Biochemist: The site on this target, a Thoeris anti-defense 2-like domain-containing protein from Caudoviricetes, mixes acidic, basic and nonpolar side chains with stretches of loop backbone. How does an antibody Fv cover such a surface while compensating the polar groups for the water they lose?

The target sequence is: METTEVRTLSFSEVLNGLKAGRKYQRRGWAGKGLYVQLHGSLPAVSLEGETKYIDKFFVIVNGERVNTWVPSVSDLLAEDWIEVL

The starting Fv is: VH: EVQLVQSGAEVKKPGASVKVSCKASGYTFTGSQLHWVRQAPGQGLEWIGGIKPKTGEPKYRQKFQGRVTMTADTSTSTVYMELSSLRSEDTAVYYCARYLVLRTSDGVHAMLDVWGQGTLVTVSS VL: DVQVTQSPSSLSASVGDRVTITCRSSQSLLFEEGNSALSWYLHKPGKAPQLLIYEASNRASGVPDRFSGSGSGTDFTLTISSLQPEDFATYYCMQDFDYPWTFGQGTKVEIK

The two are predicted to dock like this:
Amino acid sequence: METTEVRTLSFSEVLNGLKAGRKYQRRGWAGKGLYVQLHGSLPAVSLEGETKYIDKFFVIVNGERVNTWVPSVSDLLAEDWIEVL
Amino acid sequence: EVQLVQSGAEVKKPGASVKVSCKASGYTFTGSQLHWVRQAPGQGLEWIGGIKPKTGEPKYRQKFQGRVTMTADTSTSTVYMELSSLRSEDTAVYYCARYLVLRTSDGVHAMLDVWGQGTLVTVSS
Amino acid sequence: DVQVTQSPSSLSASVGDRVTITCRSSQSLLFEEGNSALSWYLHKPGKAPQLLIYEASNRASGVPDRFSGSGSGTDFTLTISSLQPEDFATYYCMQDFDYPWTFGQGTKVEIK
């Protein structure tokens, strides 16, 4: 079984990595495979006959499901963040 | 062979400061956290705080905030804990311990796996 | 703050006895993935604490098979299946779910 030491991070470190396209999870998410990522630009969409542009947002990924993610105060203050490869 | 080796015993007067060192070897120093735990005579174990050596960022138990300073020197793989304004109730054995975080195929695990030998600090008049 | 409370505070037992120590947390220590942030340590006078069990049930490297941990969430148990003379020590549980990290008050195991 392969075992790797990992460094735990603060959210400020995570934010910089999210902007660089990296993926992150809290310690308690690891067994479920949950992680967060900054979603890049999406194509413009037509809403009610007008072109609209979609800005970046965070997502949380759970297997094949992806949802928007807004960090809680607990997430922002956490120091148990780990990079996902 | 991961090792944490602490500095020797200290005798201090009330009001003084003490600085205890913890030298790490056998692992990547900046890859793990180091934490400090003490035991006063007749008492249980008490967490004091910890530090991330990569960034130098500390975390302290509130009751020690303002009296404790933790620093890391990556060039010597050594963490220091300084406790100021010493009182008799600060008499204790002070331990450093490594907080190891491991990724395995089935998840992430964390533990205080390696402890230093302890440093007795005696505060007496 | 998360408090952890051990029971009993002390006990006396004979070599070969099964010993059970409990630890109760004031809040759940359970992560979403199903593990709990609760560890057990052995501490003898004049020596460093020694990790026995991490995340409720995982035996640390080099720890004898007679030590086992169980429980989840708020209620945890350390079991010594057959007490040996070298098991005279004080045992502590600790939570690392949330800061500040806290230890139980300790359980002193005395050999009759």

Structural biologist: We can take that one mutant at a time. The structures and binding effects are all predictions and may be mistaken. HC and LC mark the binder's heavy and light chains, each numbered sequentially, and the baseline is the best design so far.

Biochemist: Is there any binding penalty from HC Gly31Ile?

Structural biologist: None; the prediction is a bonus. The starting Fv cannot be placed on the target with confidence, so the glycine has no reliable contacts to compare. Isoleucine at this CDR-H1 position rests against target Glu5 and Val6, and its nonpolar surface probably helps settle the loop on the target's N-terminal segment. This mutant becomes the baseline.

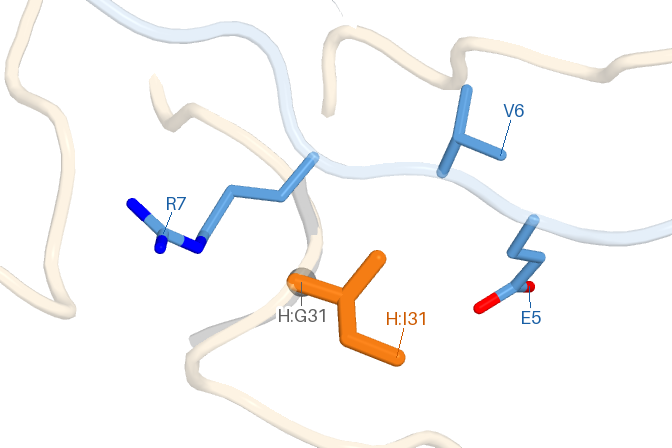
HC Gly31Ile is shown with target Glu5, Val6 and Arg7, with the old residue gray, the new one orange and the target's residues blue. Only one of the repeated predictions is pictured each time, with dashes for its possible hydrogen bonds; the text follows the consensus of the predictions, so the two can differ.

Biochemist: Does LC Glu33Asn make the association less stable?

Structural biologist: No, the modelled association becomes more stable. In CDR-L1, glutamate lies against target Gly28 and Gly31 and hydrogen-bonds to the latter's backbone. Asparagine instead lies against target Gly28 and Lys32, hydrogen-bonds to the Ala30 backbone and pairs its own backbone with that of Gly28. LC Asp96 also gains a backbone hydrogen bond to target Arg27. A shorter, neutral amide seems to suit this run of backbone, and the mutation is kept.

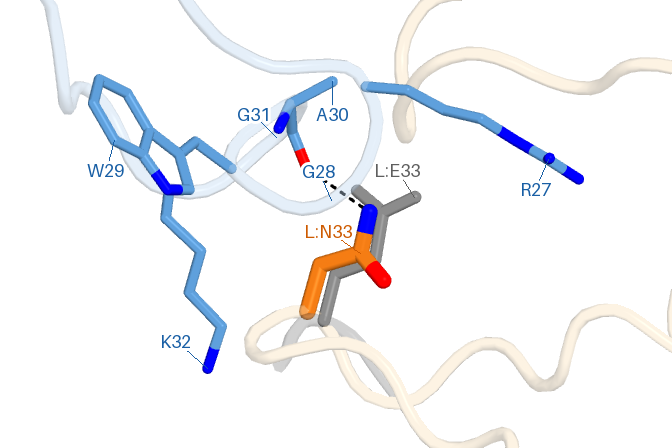
LC Glu33Asn is shown with target Arg27 through Lys32.

Biochemist: Is LC Ala37Gln better, worse or the same as the baseline for binding?

Structural biologist: Worse, by prediction. Alanine and glutamine both only graze target Arg27 from CDR-L1. HC Ile31 gains contact with target Arg7, and HC Val108 with target Arg27, but LC Asp96 loses its backbone hydrogen bond to that Arg27. The longer side chain may disturb the arginine's surroundings without supplying a bond of its own. Alanine stays.

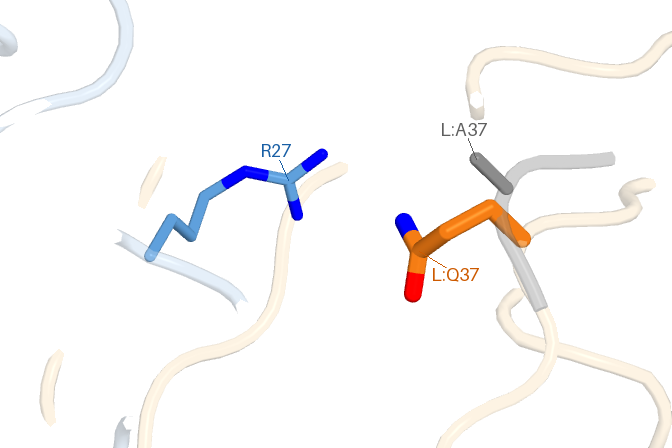
LC Ala37Gln is shown with target Arg27.

Biochemist: Does LC Ala37Asp bring stronger binding than the baseline?

Structural biologist: No, predicted binding weakens. Aspartate turns alanine's marginal contact into a salt bridge with target Arg27. HC Val108 also meets that arginine, and HC Lys59 pairs with target Glu79. However, HC Tyr99 loses its hydrogen bond to target Arg27, and LC Asn33 loses its bonds to target Gly28 and Ala30. The new charge pairs apparently cannot repay the disrupted network, so alanine remains.

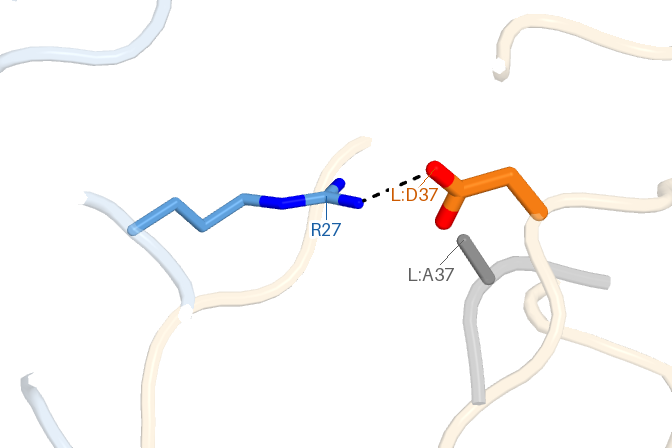
LC Ala37Asp is shown with target Arg27.

Biochemist: Any penalty from HC Ser32Lys together with HC Ala110Val?

Structural biologist: Yes, a large computed penalty. In CDR-H1, serine hardly reaches target Glu5, whereas lysine lies against it and forms a salt bridge. In CDR-H3, valine presses on target Arg27, which alanine only brushes. HC Lys59 also pairs with target Glu79.

But HC Arg98 loses its salt bridge to target Glu5, HC Tyr99 its hydrogen bond to target Arg27, and HC Lys52 its bond to the target Glu79 backbone. HC Lys54 also ends up near the like charge of target Arg7. The larger residues may displace existing partners, though the blame cannot be divided between them. Neither is kept.

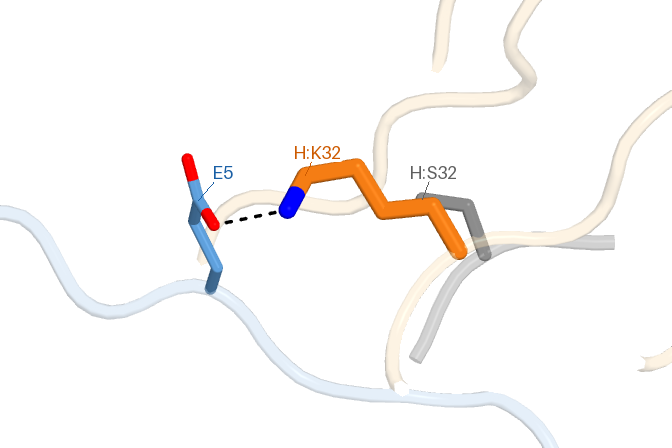
HC Ser32Lys is shown with target Glu5.

Biochemist: Does HC Ile31Phe destabilize the association?

Structural biologist: Yes, it is predicted to be less stable. Isoleucine contacts both target Glu5 and Val6, while phenylalanine retains only Glu5. A branched aliphatic group probably fits this spot more closely than a larger, flat ring. The baseline keeps isoleucine.

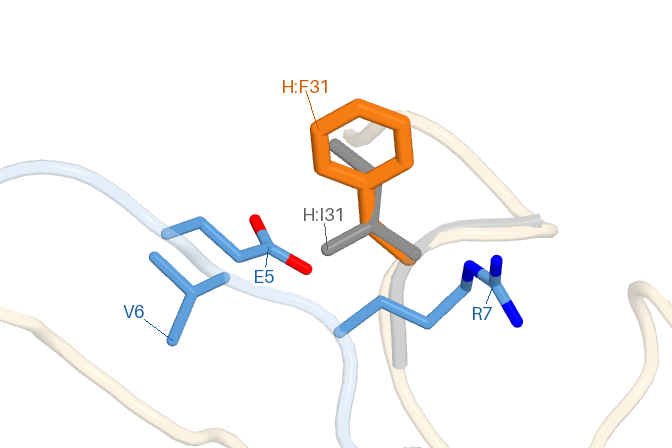
HC Ile31Phe is shown with target Glu5, Val6 and Arg7.

Biochemist: How does HC Leu102Lys with LC Asp96Ser compare: better, worse or the same?

Structural biologist: Far worse in the predictions. The CDR-H3 leucine sits against target Glu5, while lysine only skims Thr3 through Val6. In CDR-L3, serine gives up aspartate's salt bridge and backbone hydrogen bond to target Arg27. A new contact between LC Glu32 and target Trp29 seems little compensation. Lost packing, lost charge pairing or both could be responsible, and both mutations are dropped.

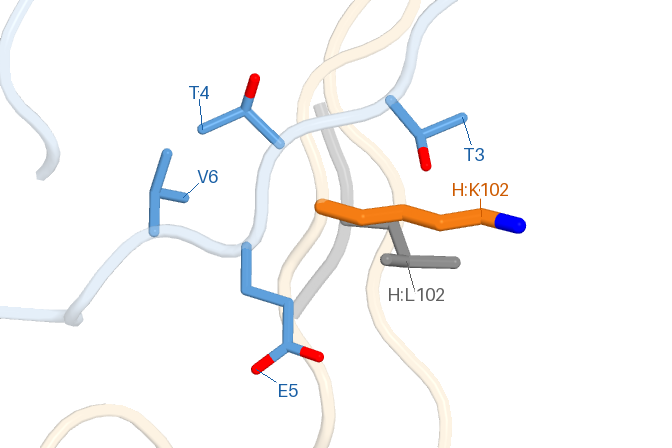
HC Leu102Lys is shown with target Thr3, Thr4, Glu5 and Val6.

Biochemist: Does HC Ser32Gly strengthen binding?

Structural biologist: No, expected binding roughly matches the baseline. Serine's faint contact with target Glu5 disappears, and neighbouring HC Ile31 picks up target Arg7. The serine hydroxyl appears to contribute little, but removing it offers no clear advantage, so it stays.

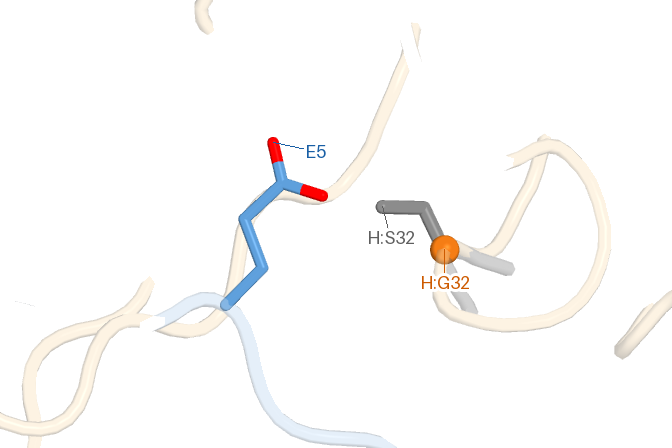
HC Ser32Gly is shown with target Glu5.

Biochemist: Does HC Gln33Asp carry a binding penalty?

Structural biologist: No, it brings a predicted gain. Both residues hydrogen-bond to target Thr8 from CDR-H1. The difference appears at HC Lys52 in CDR-H2, which gains a hydrogen bond to target Thr8 and contact with Leu9. The shorter, negatively charged aspartate may help position that lysine. This mutant is the new baseline.

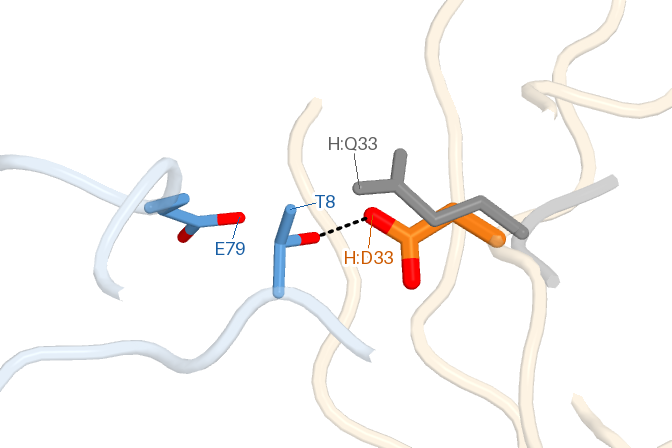
HC Gln33Asp is shown with target Thr8 and Glu79.

Biochemist: Do HC Ser105Gly and HC Gly107Ser together make the complex less stable?

Structural biologist: No, it is computed to be more stable. Neither CDR-H3 residue does much directly. Position 105 grazes target Met1 and Glu2 before and after, and position 107 loses its slight contact with target Ala30 and Gly31. Their neighbours gain, though: HC Thr104 hydrogen-bonds to target Thr3, and HC Asp106 pairs backbone to backbone with target Gly31. Moving the flexible glycine may let the loop bend more favorably. Neither mutation can be credited alone, and both are carried forward.

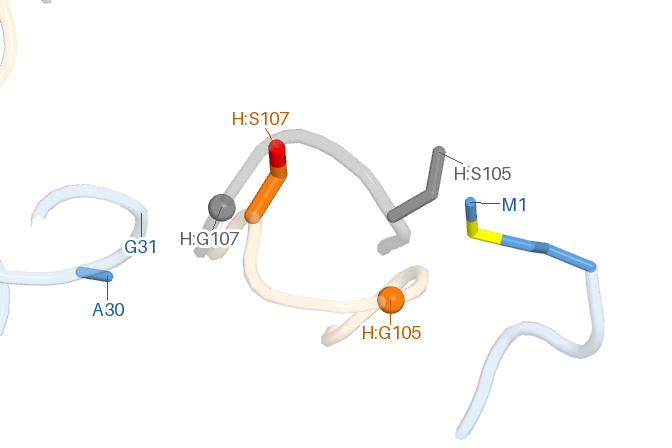
HC Ser105Gly and HC Gly107Ser are shown with target Met1, Ala30 and Gly31.

Biochemist: Is HC Arg98Tyr better than that baseline, worse or the same?

Structural biologist: Its predicted binding is far worse. Arginine at the base of CDR-H3 forms a salt bridge with target Glu5. Tyrosine makes no lasting target contact, and the Fv shifts on the target. The cause could be the lost charge pair or the difficulty of housing a bulky ring. Arginine is retained.

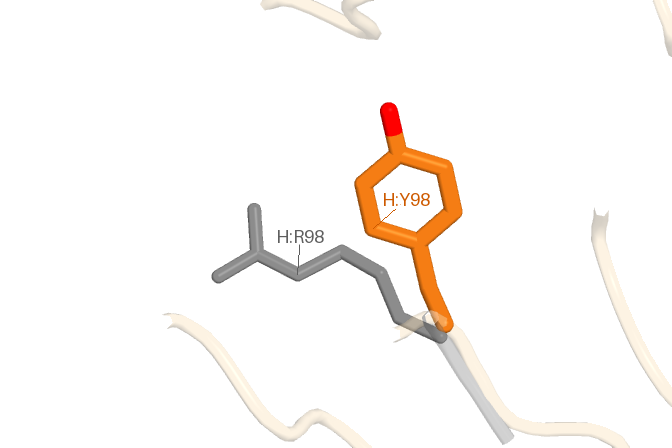
HC Arg98Tyr is shown with the old binder laid onto the new pose and no target residue close enough to draw.

Biochemist: Does HC Glu57Asp with LC Asp96Glu give stronger binding?

Structural biologist: No, modelled binding is about level. Shortening the CDR-H2 glutamate loses a hydrogen bond to target Ser10 but also ends a close approach to the like charge of target Glu13. Lengthening LC Asp96 keeps the salt bridge to target Arg27 but loses the backbone hydrogen bond. These effects may cancel, or each may be small. The baseline is unchanged.

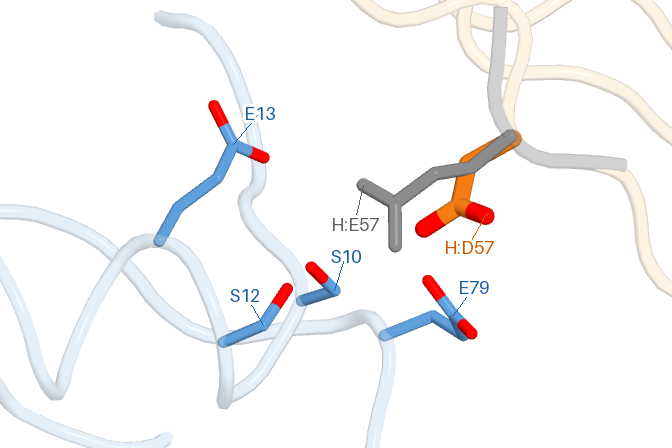
HC Glu57Asp is shown with target Ser10, Ser12, Glu13 and Glu79.

Biochemist: Any binding cost from HC Asp106Leu?

Structural biologist: None is predicted, and no bonus either. This CDR-H3 residue bonds to target Gly31 backbone to backbone, which leucine does just as aspartate does. That probably explains why exchanging a charge for a hydrocarbon matters so little. Aspartate stays.

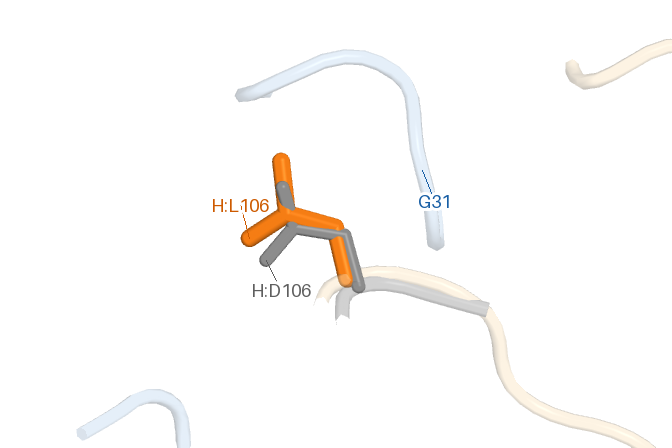
HC Asp106Leu is shown with target Gly31.

Biochemist: Does HC Thr55Ile loosen the association?

Structural biologist: No, computed stability is about the same. Both side chains are beta-branched, and both rest against target Glu13 from CDR-H2. Shape seems to count for more here than the hydroxyl. The baseline keeps threonine.

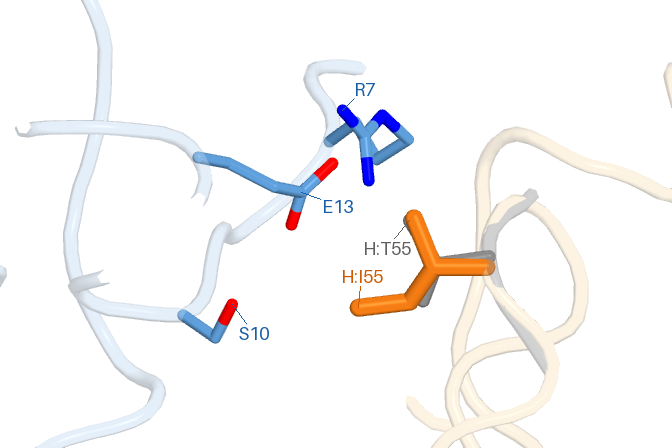
HC Thr55Ile is shown with target Arg7, Ser10 and Glu13.

Biochemist: Is HC Arg98His plus HC Asp106Gln better, worse or the same?

Structural biologist: About the same, as predicted. Glutamine preserves the backbone bond to target Gly31, while histidine loses the salt bridge to target Glu5 and finds no steady replacement. The contacts do not explain why that loss is tolerated. It suggests that tyrosine's penalty involves more than the missing bridge, although compensation by glutamine cannot be excluded. Neither mutation is adopted.

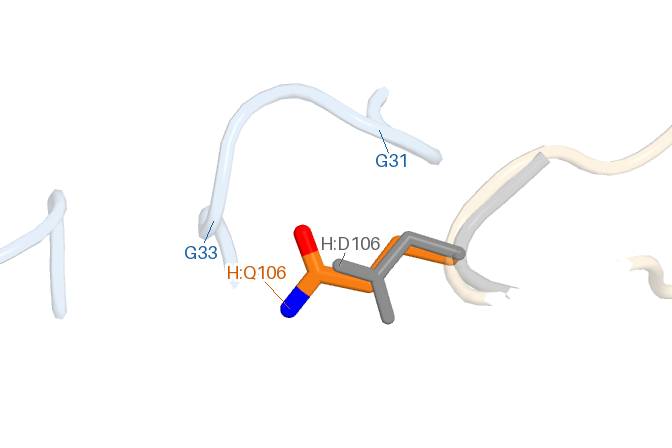
HC Asp106Gln is shown with target Gly31 and Gly33.

Biochemist: Does HC Leu100Val bring about tighter binding?

Structural biologist: No, it is expected to bind much like the baseline. Both residues lie against target Glu5 from CDR-H3, so the smaller aliphatic group seems sufficient. Leucine remains.

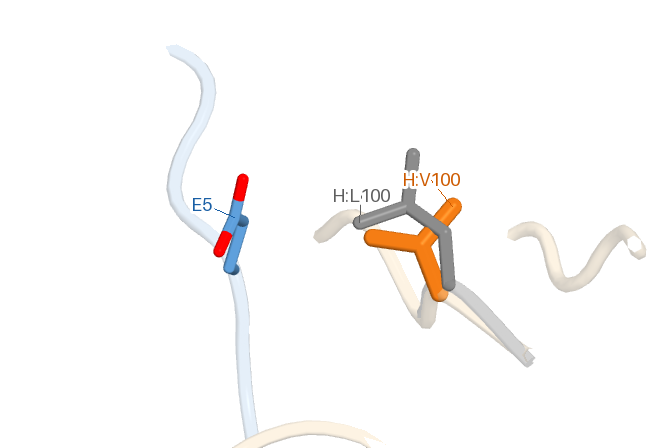
HC Leu100Val is shown with target Glu5.

Biochemist: Is there a penalty from HC Thr30Asn?

Structural biologist: The prediction shows neither penalty nor bonus. Either residue only brushes target Arg7 from CDR-H1. HC Lys54 comes close to that arginine's like charge, apparently at little cost. Threonine stays.

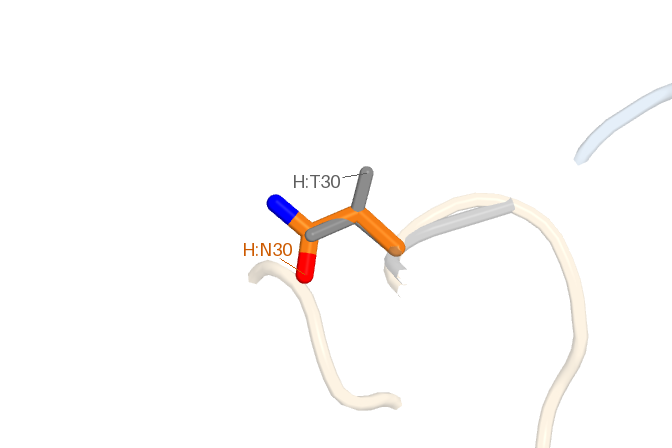
HC Thr30Asn is shown with no target residue close enough to draw.

Biochemist: Which design ranks highest overall?

Structural biologist: The one combining HC Gly31Ile, HC Gln33Asp, HC Ser105Gly, HC Gly107Ser and LC Glu33Asn. It is predicted to bind far better than the start, with a confidently modelled interface.

Its sequence is: VH: EVQLVQSGAEVKKPGASVKVSCKASGYTFTISDLHWVRQAPGQGLEWIGGIKPKTGEPKYRQKFQGRVTMTADTSTSTVYMELSSLRSEDTAVYYCARYLVLRTGDSVHAMLDVWGQGTLVTVSS VL: DVQVTQSPSSLSASVGDRVTITCRSSQSLLFENGNSALSWYLHKPGKAPQLLIYEASNRASGVPDRFSGSGSGTDFTLTISSLQPEDFATYYCMQDFDYPWTFGQGTKVEIK

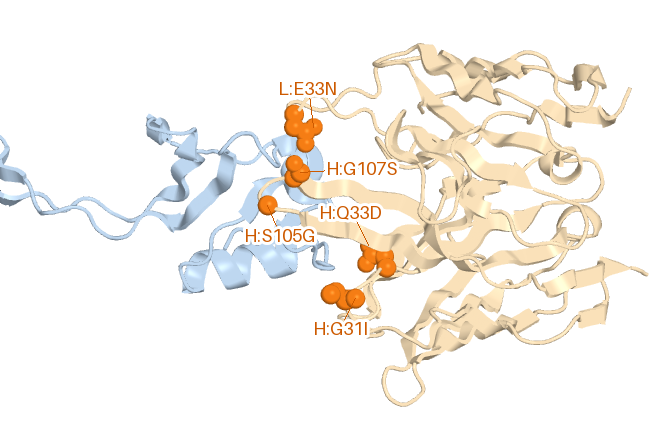
The whole final complex is shown with the target pale blue, the binder pale orange and the side chains that differ from the start as orange spheres.

Biochemist: So what does this target want from a binder?

Structural biologist: The predictions favor holding two regions. Along the target's N-terminal segment, aliphatic side chains at HC 31, 100 and 102 lie against Glu5, while HC Val101 and HC Arg103 pair their backbones with target Val6 and Thr4. HC Asp33 and HC Lys52 hydrogen-bond to target Thr8. HC Arg98 pairs with target Glu5, although the mutant containing histidine there is tolerated.

In the other region, target Arg27 takes salt bridges from acids at LC 55 and 96 and a hydrogen bond from HC Tyr99. The target backbone just beyond it favors a short amide at LC 33 and a backbone bond from HC 106, whose side chain can vary. Glycine at HC 105 and serine at HC 107 are favored as a pair.

The predictions argue against phenylalanine at HC 31, tyrosine at HC 98, and glutamine or aspartate in place of the small LC Ala37. They also disfavor enlarging HC 32 and 110 together, or giving up both HC Leu102 and the acid at LC 96. On this surface, they favor preserving close packing and existing hydrogen bonds over adding salt bridges at their expense.